The starting design is a 79-residue minibinder that lays its second and fourth helices against the strands of a YtkA-like domain-containing protein from Bacillaceae.

Target: MGGNIMRKLTNMIMTSFLFFFVSACQSPSSHHEHMKGQEEFLDVSVKLNPKEIEAGVSFSIQLHITQMDNDINHADDVRIDVWKDGEESEKETYEATYDGKGMYVVDLMLEESGSYKVMYHVTAKEQHVMNEVPLTVQEGN

Starting binder: MEEKVEELIAALGSDNESVSQFLQFMPVEETVELFIRVIKKYRENSKSPVFQNAVKWLKWYVDYFPEFRELAEDVLAEV

A model of the two together, with the target as the first chain:
Amino acid sequence: MGGNIMRKLTNMIMTSFLFFFVSACQSPSSHHEHMKGQEEFLDVSVKLNPKEIEAGVSFSIQLHITQMDNDINHADDVRIDVWKDGEESEKETYEATYDGKGMYVVDLMLEESGSYKVMYHVTAKEQHVMNEVPLTVQEGN
Amino acid sequence: MEEKVEELIAALGSDNESVSQFLQFMPVEETVELFIRVIKKYRENSKSPVFQNAVKWLKWYVDYFPEFRELAEDVLAEV
């Protein structure tokens, strides 16, 4: 009864891809850049000002872009798309303005209340960060 | 490689943050090709969240990187 335990062991020994990668052994005493991945991830924090958005009232979408808690002051591209739920074909694109201290800001006003989506696009530090966040617009007074 | 396809499928079945993190360091052309592979793999399961999300993400990518739109046009024409 040949169990398939050998396949499991083979997979653990199949570090040959890592060996090809570590076959960048042109400097095996090397700098070990392999530990930088998590620490190099950009962090994008999205906030609204004000927190409660009303139809017909101007507000800002603020992206704080950091790497290891250090502000990213020179992002290559920061844009957002905004659309009402179910109306993505009607999306509007805004380029963010750098406001210092790693802050990238879009000022806008939405005329209709309802549920919206915001898709942000950040290119910086050779990374592309794209994600979608919900936005709720309350009825105006 | 199929390993990347399976990792992307898992992320597409999880949440947008997982997809974003998986793609964050990946070359755009490779990303577009991976989404095409997922869409083709799920062609018979078009109601699956994996399929729907893959189509959504591919459209977002070729809108943002229009130089890769031609690569995706045949697949997107079918959806």
């Amino acid at each position: 009864m040949g169990g398939n335990i050998m396949r499991k062991l083979t997979n653990m020994i199949m570090t040959s891809f890592l060996f090809f990668f570590v076959s960048a052994c042109q400097s095996p005493s090397s700098h070990h850049e392999h530990m930088k991945g998590q620490e190099e991830f950009l962090d994008v924090s999205v906030k609204l000002n004000p927190k409660e958005i009303e139809a017909g009232v101007s507000f800002s979408i603020q992206l704080h872009i950091t790497q290891m808690d250090n502000d990213i002051n020179h992002a290559d591209d920061v844009r957002i798309d905004v659309w009402k739920d179910g109306e993505e074909s009607e999306k509007e694109t805004y380029e963010a303005t750098y406001d210092g201290k790693g802050m990238y800001v879009v000022d806008l006003m939405l005329e209709e209340s309802g549920s919206y989506k915001v898709m942000y696009h950040v290119t910086a530090k050779e990374q592309h960060v794209m994600n979608e966040v919900p936005l709720t617009v309350q009825e105006g007074n | 490689m199929e390993e990347k396809v399976e990792e992307l499928i898992a992320a597409l079945g999880s949440d947008n943050e997982s997809v974003s993190q998986f793609l964050q360091f990946m070359p755009v052309e490779e990303t577009v090709e991976l989404f095409i592979r997922v869409i083709k793999k799920y062609r018979e399961n078009s109601k699956s969240p994996v399929f729907q999300n893959a189509v959504k993400w591919l459209k977002w990518y070729v809108d943002y990187f229009p130089e890769f739109r031609e690569l995706a046009e045949d697949v997107l024409a079918e959806v």

Helix 2 meets the target around Phe41 and along Gln127 to Asn131, while helix 4 brings aromatic and charged side chains to the surface around target Met119 and Met130. All structures and binding effects here are computed, and would need experiments to confirm them. Each mutant is made from, and compared with, the incumbent, the best design so far.

Predicted effect on affinity, Trp57 to Tyr: essentially none. In helix 4, the tryptophan rests on target Met130, whereas the smaller tyrosine finds no consistent partner. That contact appears dispensable, though the incumbent keeps Trp57.

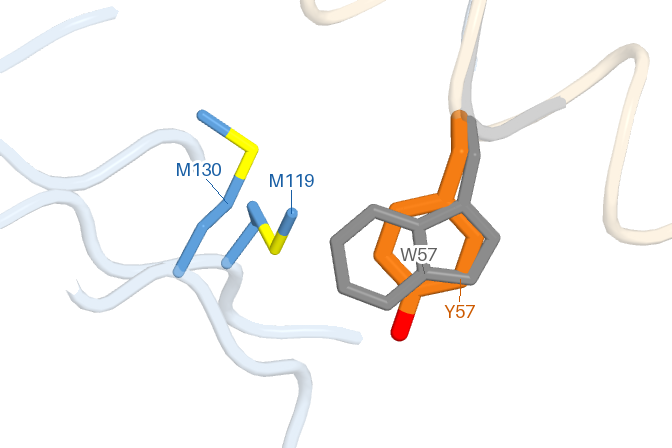
Trp57 to Tyr, with the old side chain gray, the new one orange, and target Met119 and Met130 blue. Throughout, dashed lines are the polar contacts of just the one model drawn; the text counts only contacts that most of the models share.

When introduced into this binder, Phe65 to Leu is predicted to impair binding. The loop phenylalanine lies against target His128, and leucine may be a poor substitute for its flat ring. The mutant cannot be placed reliably, so its contacts are unknown.

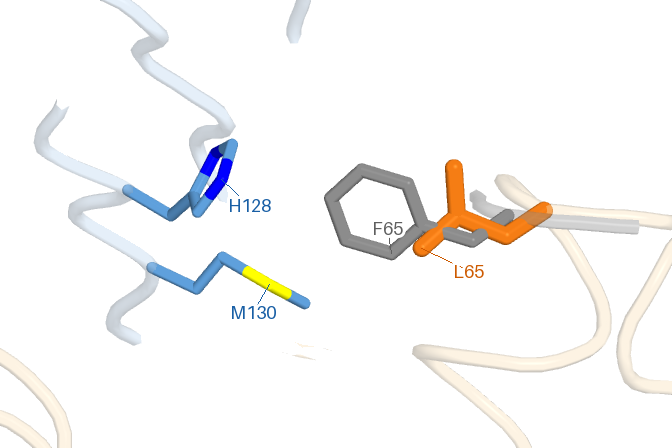
Phe65 to Leu, overlaid on the earlier pose, with target His128 and Met130.

On this prediction, Phe25 to Lys would make binding stronger. The loop residue gives up packing against target Glu40, keeps Phe41 and Gln127, and hydrogen bonds to the Glu39 backbone, while binder Gln21 leaves target Phe41. A long chain with a positive tip plausibly suits this acidic stretch. Lys25 is carried forward.

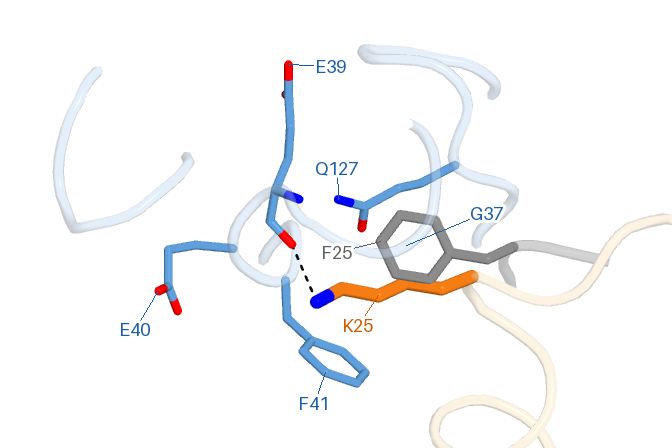
Phe25 to Lys, with target Glu39, Glu40, Phe41 and Gln127.

Expected effect on affinity, Tyr64 to His: highly detrimental. From helix 4, tyrosine hydrogen bonds to target Asp77 and Thr123 and leans on Arg79, His121 and Met130. The shorter histidine probably cannot span this site, although the mutant's placement is too uncertain to tell.

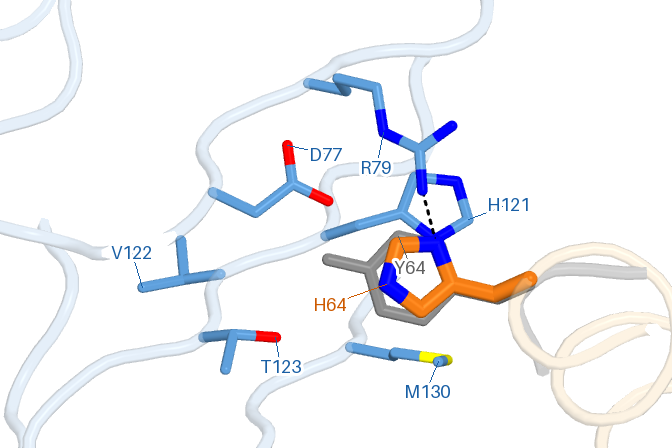
Tyr64 to His, with target Asp77, Arg79, His121 and Thr123.

In this binder, Trp60 to His greatly improves modelled binding. The helix 4 residue retains a hydrogen bond to target Glu88 and packing on Met119. It leaves Glu132, settles against Trp83, Glu88, Lys91 and Met130, and hydrogen bonds to Lys91. A compact polar ring seems to fit this partly charged site better. Elsewhere, binder Gln21 regains target Phe41, binder Lys56 meets target Glu88, and binder Tyr64 leaves target Met130. His60 joins the incumbent.

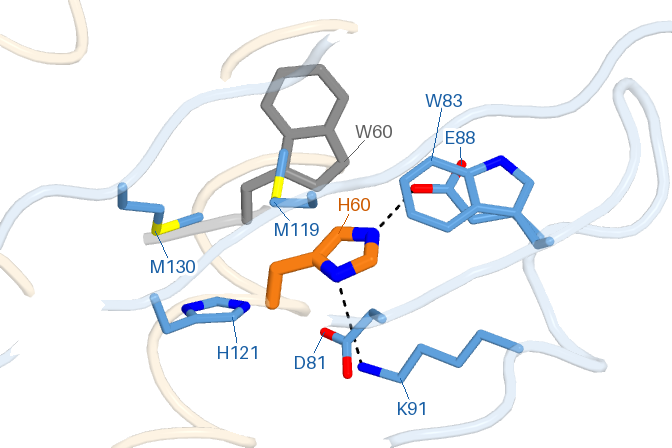
Trp60 to His, with target Trp83, Glu88, Lys91, Met119 and Met130.

As predicted, binding would be weaker with His60 to Asn. Asparagine preserves the hydrogen bonds to target Glu88 and Lys91 but no longer packs against them or Trp83, and binder Lys56 loses target Glu88. This suggests that the ring's surface matters alongside its polarity.

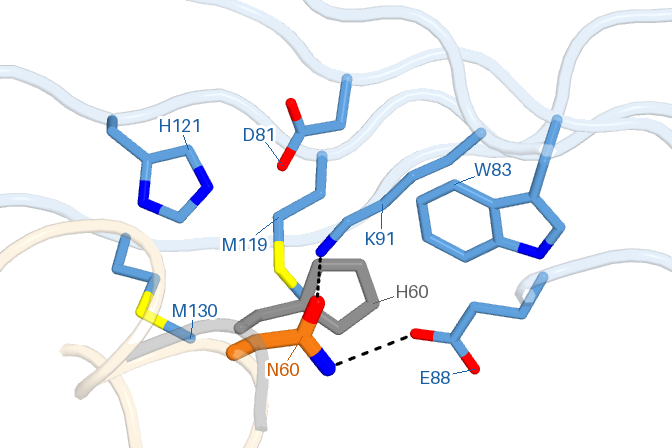
His60 to Asn, with target Trp83, Glu88 and Lys91.

Computed effect on affinity, Gln21 to Arg: beneficial. Still lying against target Phe41, this helix 2 residue adds a hydrogen bond to the Leu42 backbone and a salt bridge with Asp43. Arginine's reach and charge likely account for the gain, and the mutant becomes the incumbent.

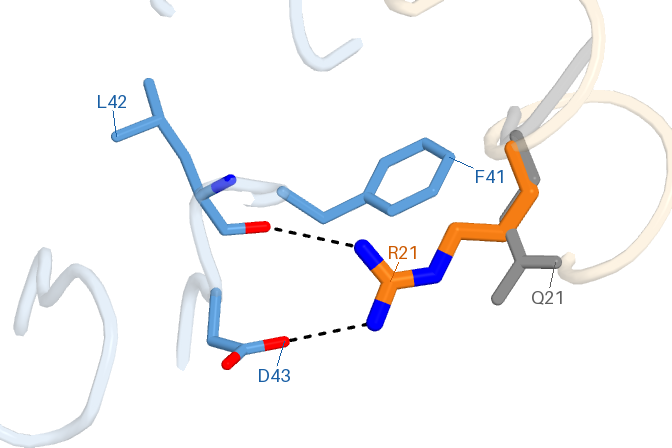
Gln21 to Arg, with target Phe41, Leu42 and Asp43.

Introduced into helix 4, Tyr61 to Phe leaves predicted binding about the same. Without its hydroxyl, the ring stays on target Met130 but loses His128, apparently at little cost. Tyr61 is retained.

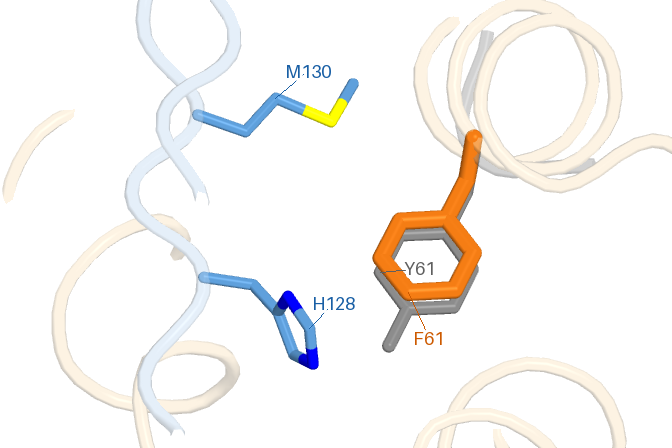
Tyr61 to Phe, with target His128 and Met130.

On this prediction, Asp63 to Phe would make binding much weaker. A salt bridge from helix 4 to target Lys91 becomes simple packing. Binder His60 stops packing on target Glu88 and Met130, and binder Tyr64 switches a hydrogen bond from target Asp77 to Asp81. Some new packing elsewhere seems unable to offset the lost charge pair and disturbed neighbours.

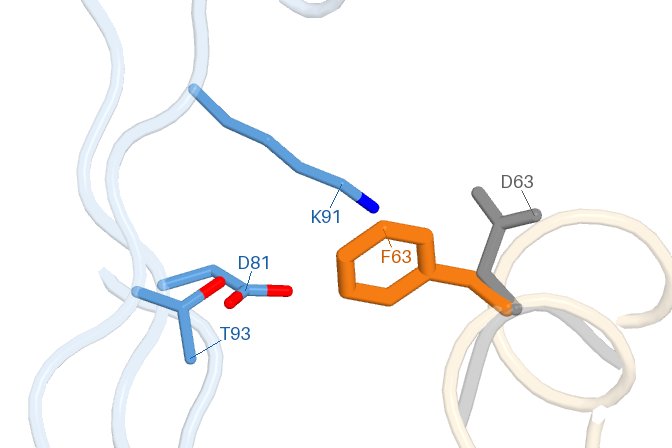
Asp63 to Phe, the old binder overlaid on the new pose, with target Asp81, Lys91 and Thr93.

Effect on affinity, Leu23 to Met: little or none expected. Either hydrophobic side chain only grazes target His128 and Met130 from helix 2, which may explain the indifference. Leu23 stays.

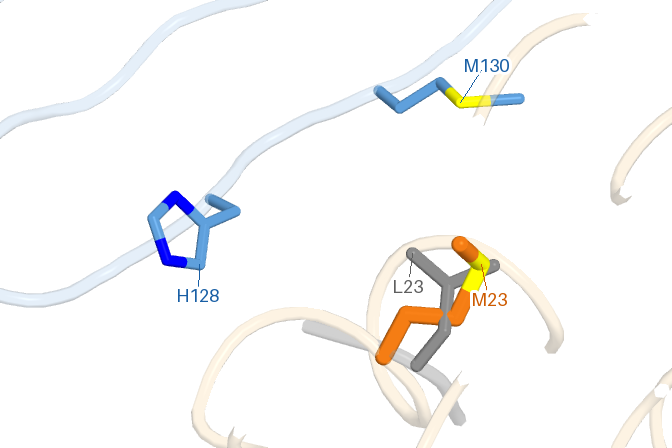
Leu23 to Met, with target His128 and Met130.

When introduced into the incumbent, Glu17 to His impairs computed binding. A hydrogen bond from helix 2 to target Asn131 gives way to a glancing contact. Binder Lys56 gains packing on target Trp83 and binder His60 a hydrogen bond to target Asp81, but the glutamate's bond appears to be worth more.

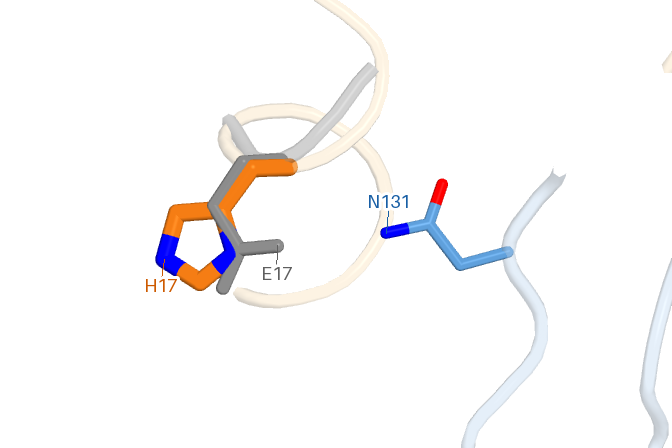
Glu17 to His, with target Asn131.

By this estimate, Phe65 to Arg would weaken binding. Packing against target His128 disappears, and the flexible, charged arginine makes no lasting contact instead. As with leucine, the missing aromatic ring is a likely cause.

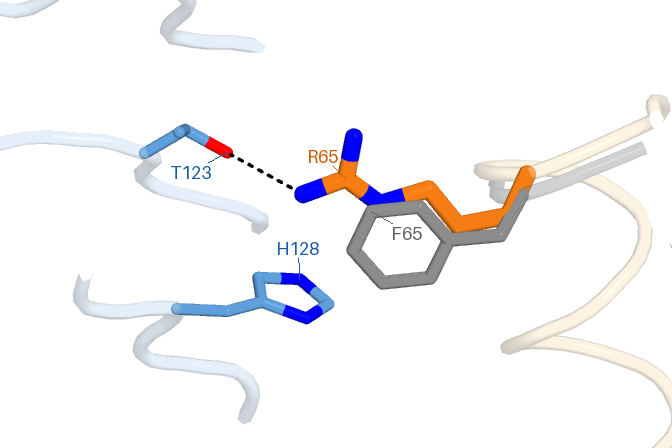
Phe65 to Arg, with target Thr123 and His128.

Predicted effect on affinity, Phe65 to Pro: detrimental. Proline also fails to hold target His128, and binder Tyr64 loses its hydrogen bonds to target Asp77 and Thr123, perhaps because proline constrains the loop. New contacts from binder Lys25 to target Gln38 and binder Trp57 to target Asn131 do not appear to compensate.

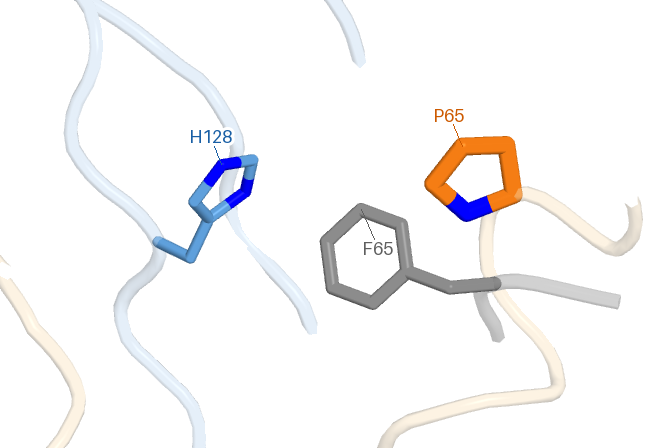
Phe65 to Pro, with target His128.

Placed in helix 2, Gln24 to Glu is predicted to impair binding severely. Glutamate keeps the packing on target Phe41 and Val129 and the bonds to the Leu42 and His128 backbones, but touches Gln127 without hydrogen bonding to it. Trading an amide donor for a negative charge near an acidic stretch may explain the cost.

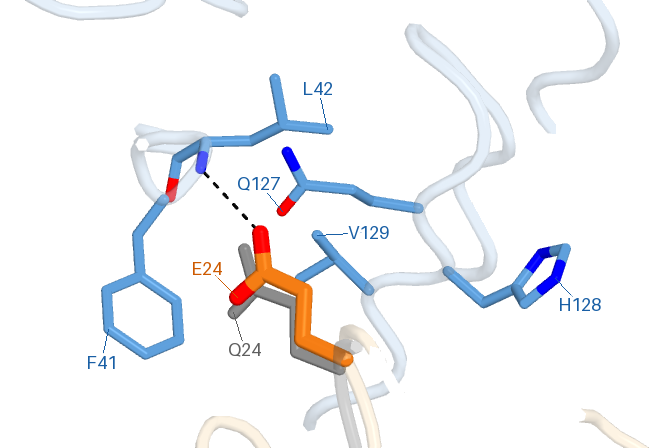
Gln24 to Glu, with target Phe41, Leu42, Gln127, His128 and Val129.

On this prediction, Asn16 to His would make binding far weaker. Both residues merely brush target Asn131 and Glu132 from helix 2, so the contacts do not explain the loss.

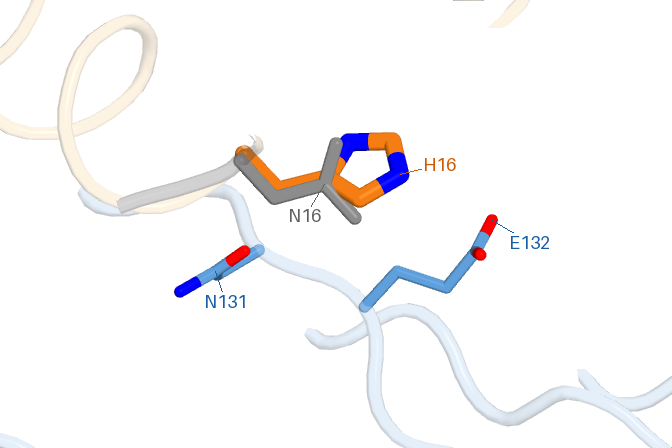
Asn16 to His, with target Asn131 and Glu132.

Expected effect on affinity, Arg21 to Ala: strongly detrimental. The packing on target Phe41, backbone bond to Leu42 and salt bridge with Asp43 all vanish, presumably beyond a methyl group's reach. Binder Lys25 also loses its bond to target Glu39.

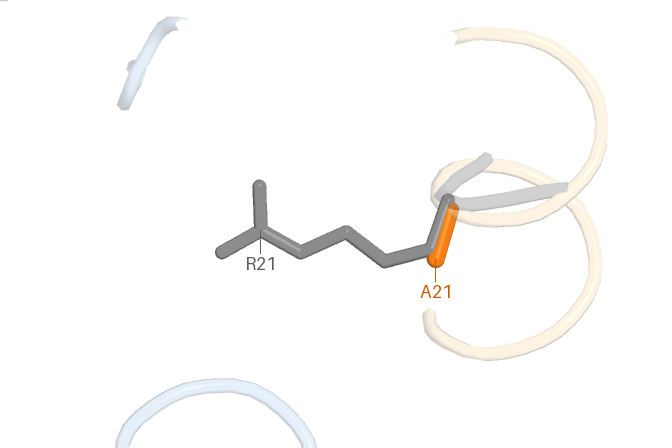
Arg21 to Ala, the old binder overlaid on the new pose.

In this binder, Asn16 to Gln impairs modelled binding. The longer amide still only skims target Asn131 and Glu132, again leaving the cause unclear.

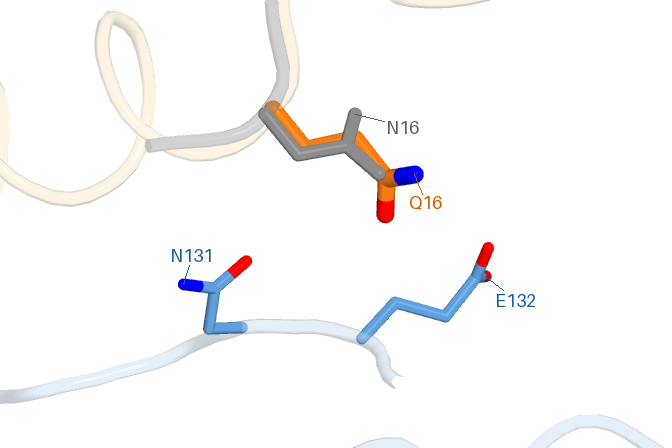
Asn16 to Gln, with target Asn131 and Glu132.

As modelled, Gln24 to Met would make binding weaker. Methionine lies against target Phe41, Leu42 and Val129, and the main-chain bond to His128 survives, but the hydrogen bonds to Leu42 and Gln127 go. Binder Arg21 also loses its links to target Leu42 and Asp43. Packing alone seems insufficient here.

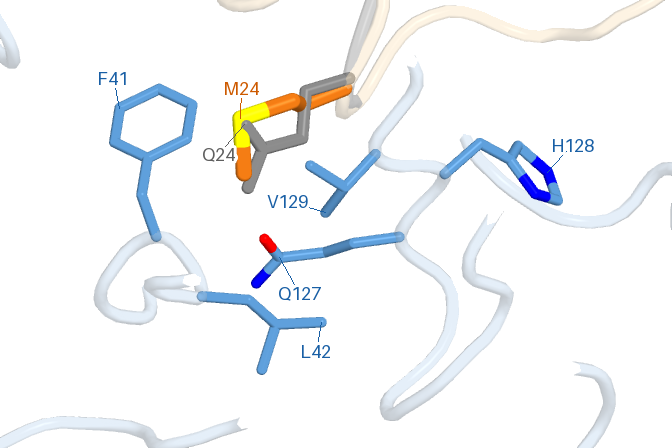
Gln24 to Met, the old binder overlaid on the new pose, with target Phe41, Leu42, Gln127 and Val129.

The best design carries the replacements Gln21 to Arg, Phe25 to Lys and Trp60 to His. Its interface is modelled with confidence, and it is predicted to bind far better than the starting design.

Final binder: MEEKVEELIAALGSDNESVSRFLQKMPVEETVELFIRVIKKYRENSKSPVFQNAVKWLKHYVDYFPEFRELAEDVLAEV

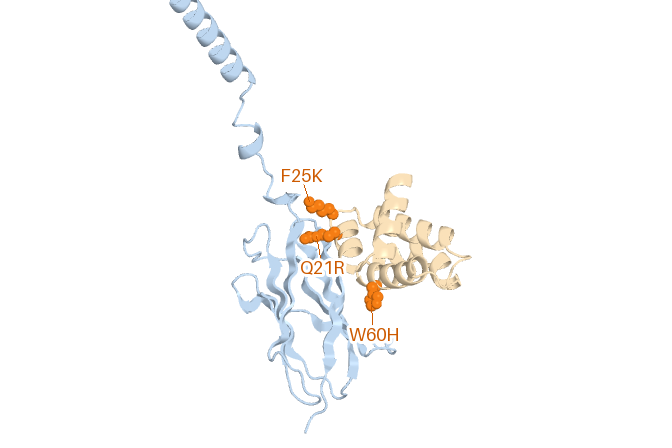
The final complex, target pale blue and binder pale orange, with side chains that differ from the start as orange spheres.

Along helix 2 and the following loop, the predictions favor long polar side chains: Arg21 and Lys25 for the target's acidic stretch around Phe41, a neutral amide at 24 for target Leu42 and Gln127, and Glu17 for target Asn131. Around helix 4, they favor histidine at 60 among target Trp83, Glu88 and Lys91, an acid at 63 facing target Lys91, tyrosine at 64 reaching target Asp77 and Thr123, and an aromatic ring at 65 against target His128.

Binder positions 23, 57 and 61 tolerate the conservative replacements tried, without predicted gain. The predictions argue against shortening binder Arg21 or Tyr64, making Gln24 acidic or hydrophobic, swapping Asp63 for a bulky nonpolar residue, removing the ring at 60 or 65, and enlarging Asn16, however peripheral it looks.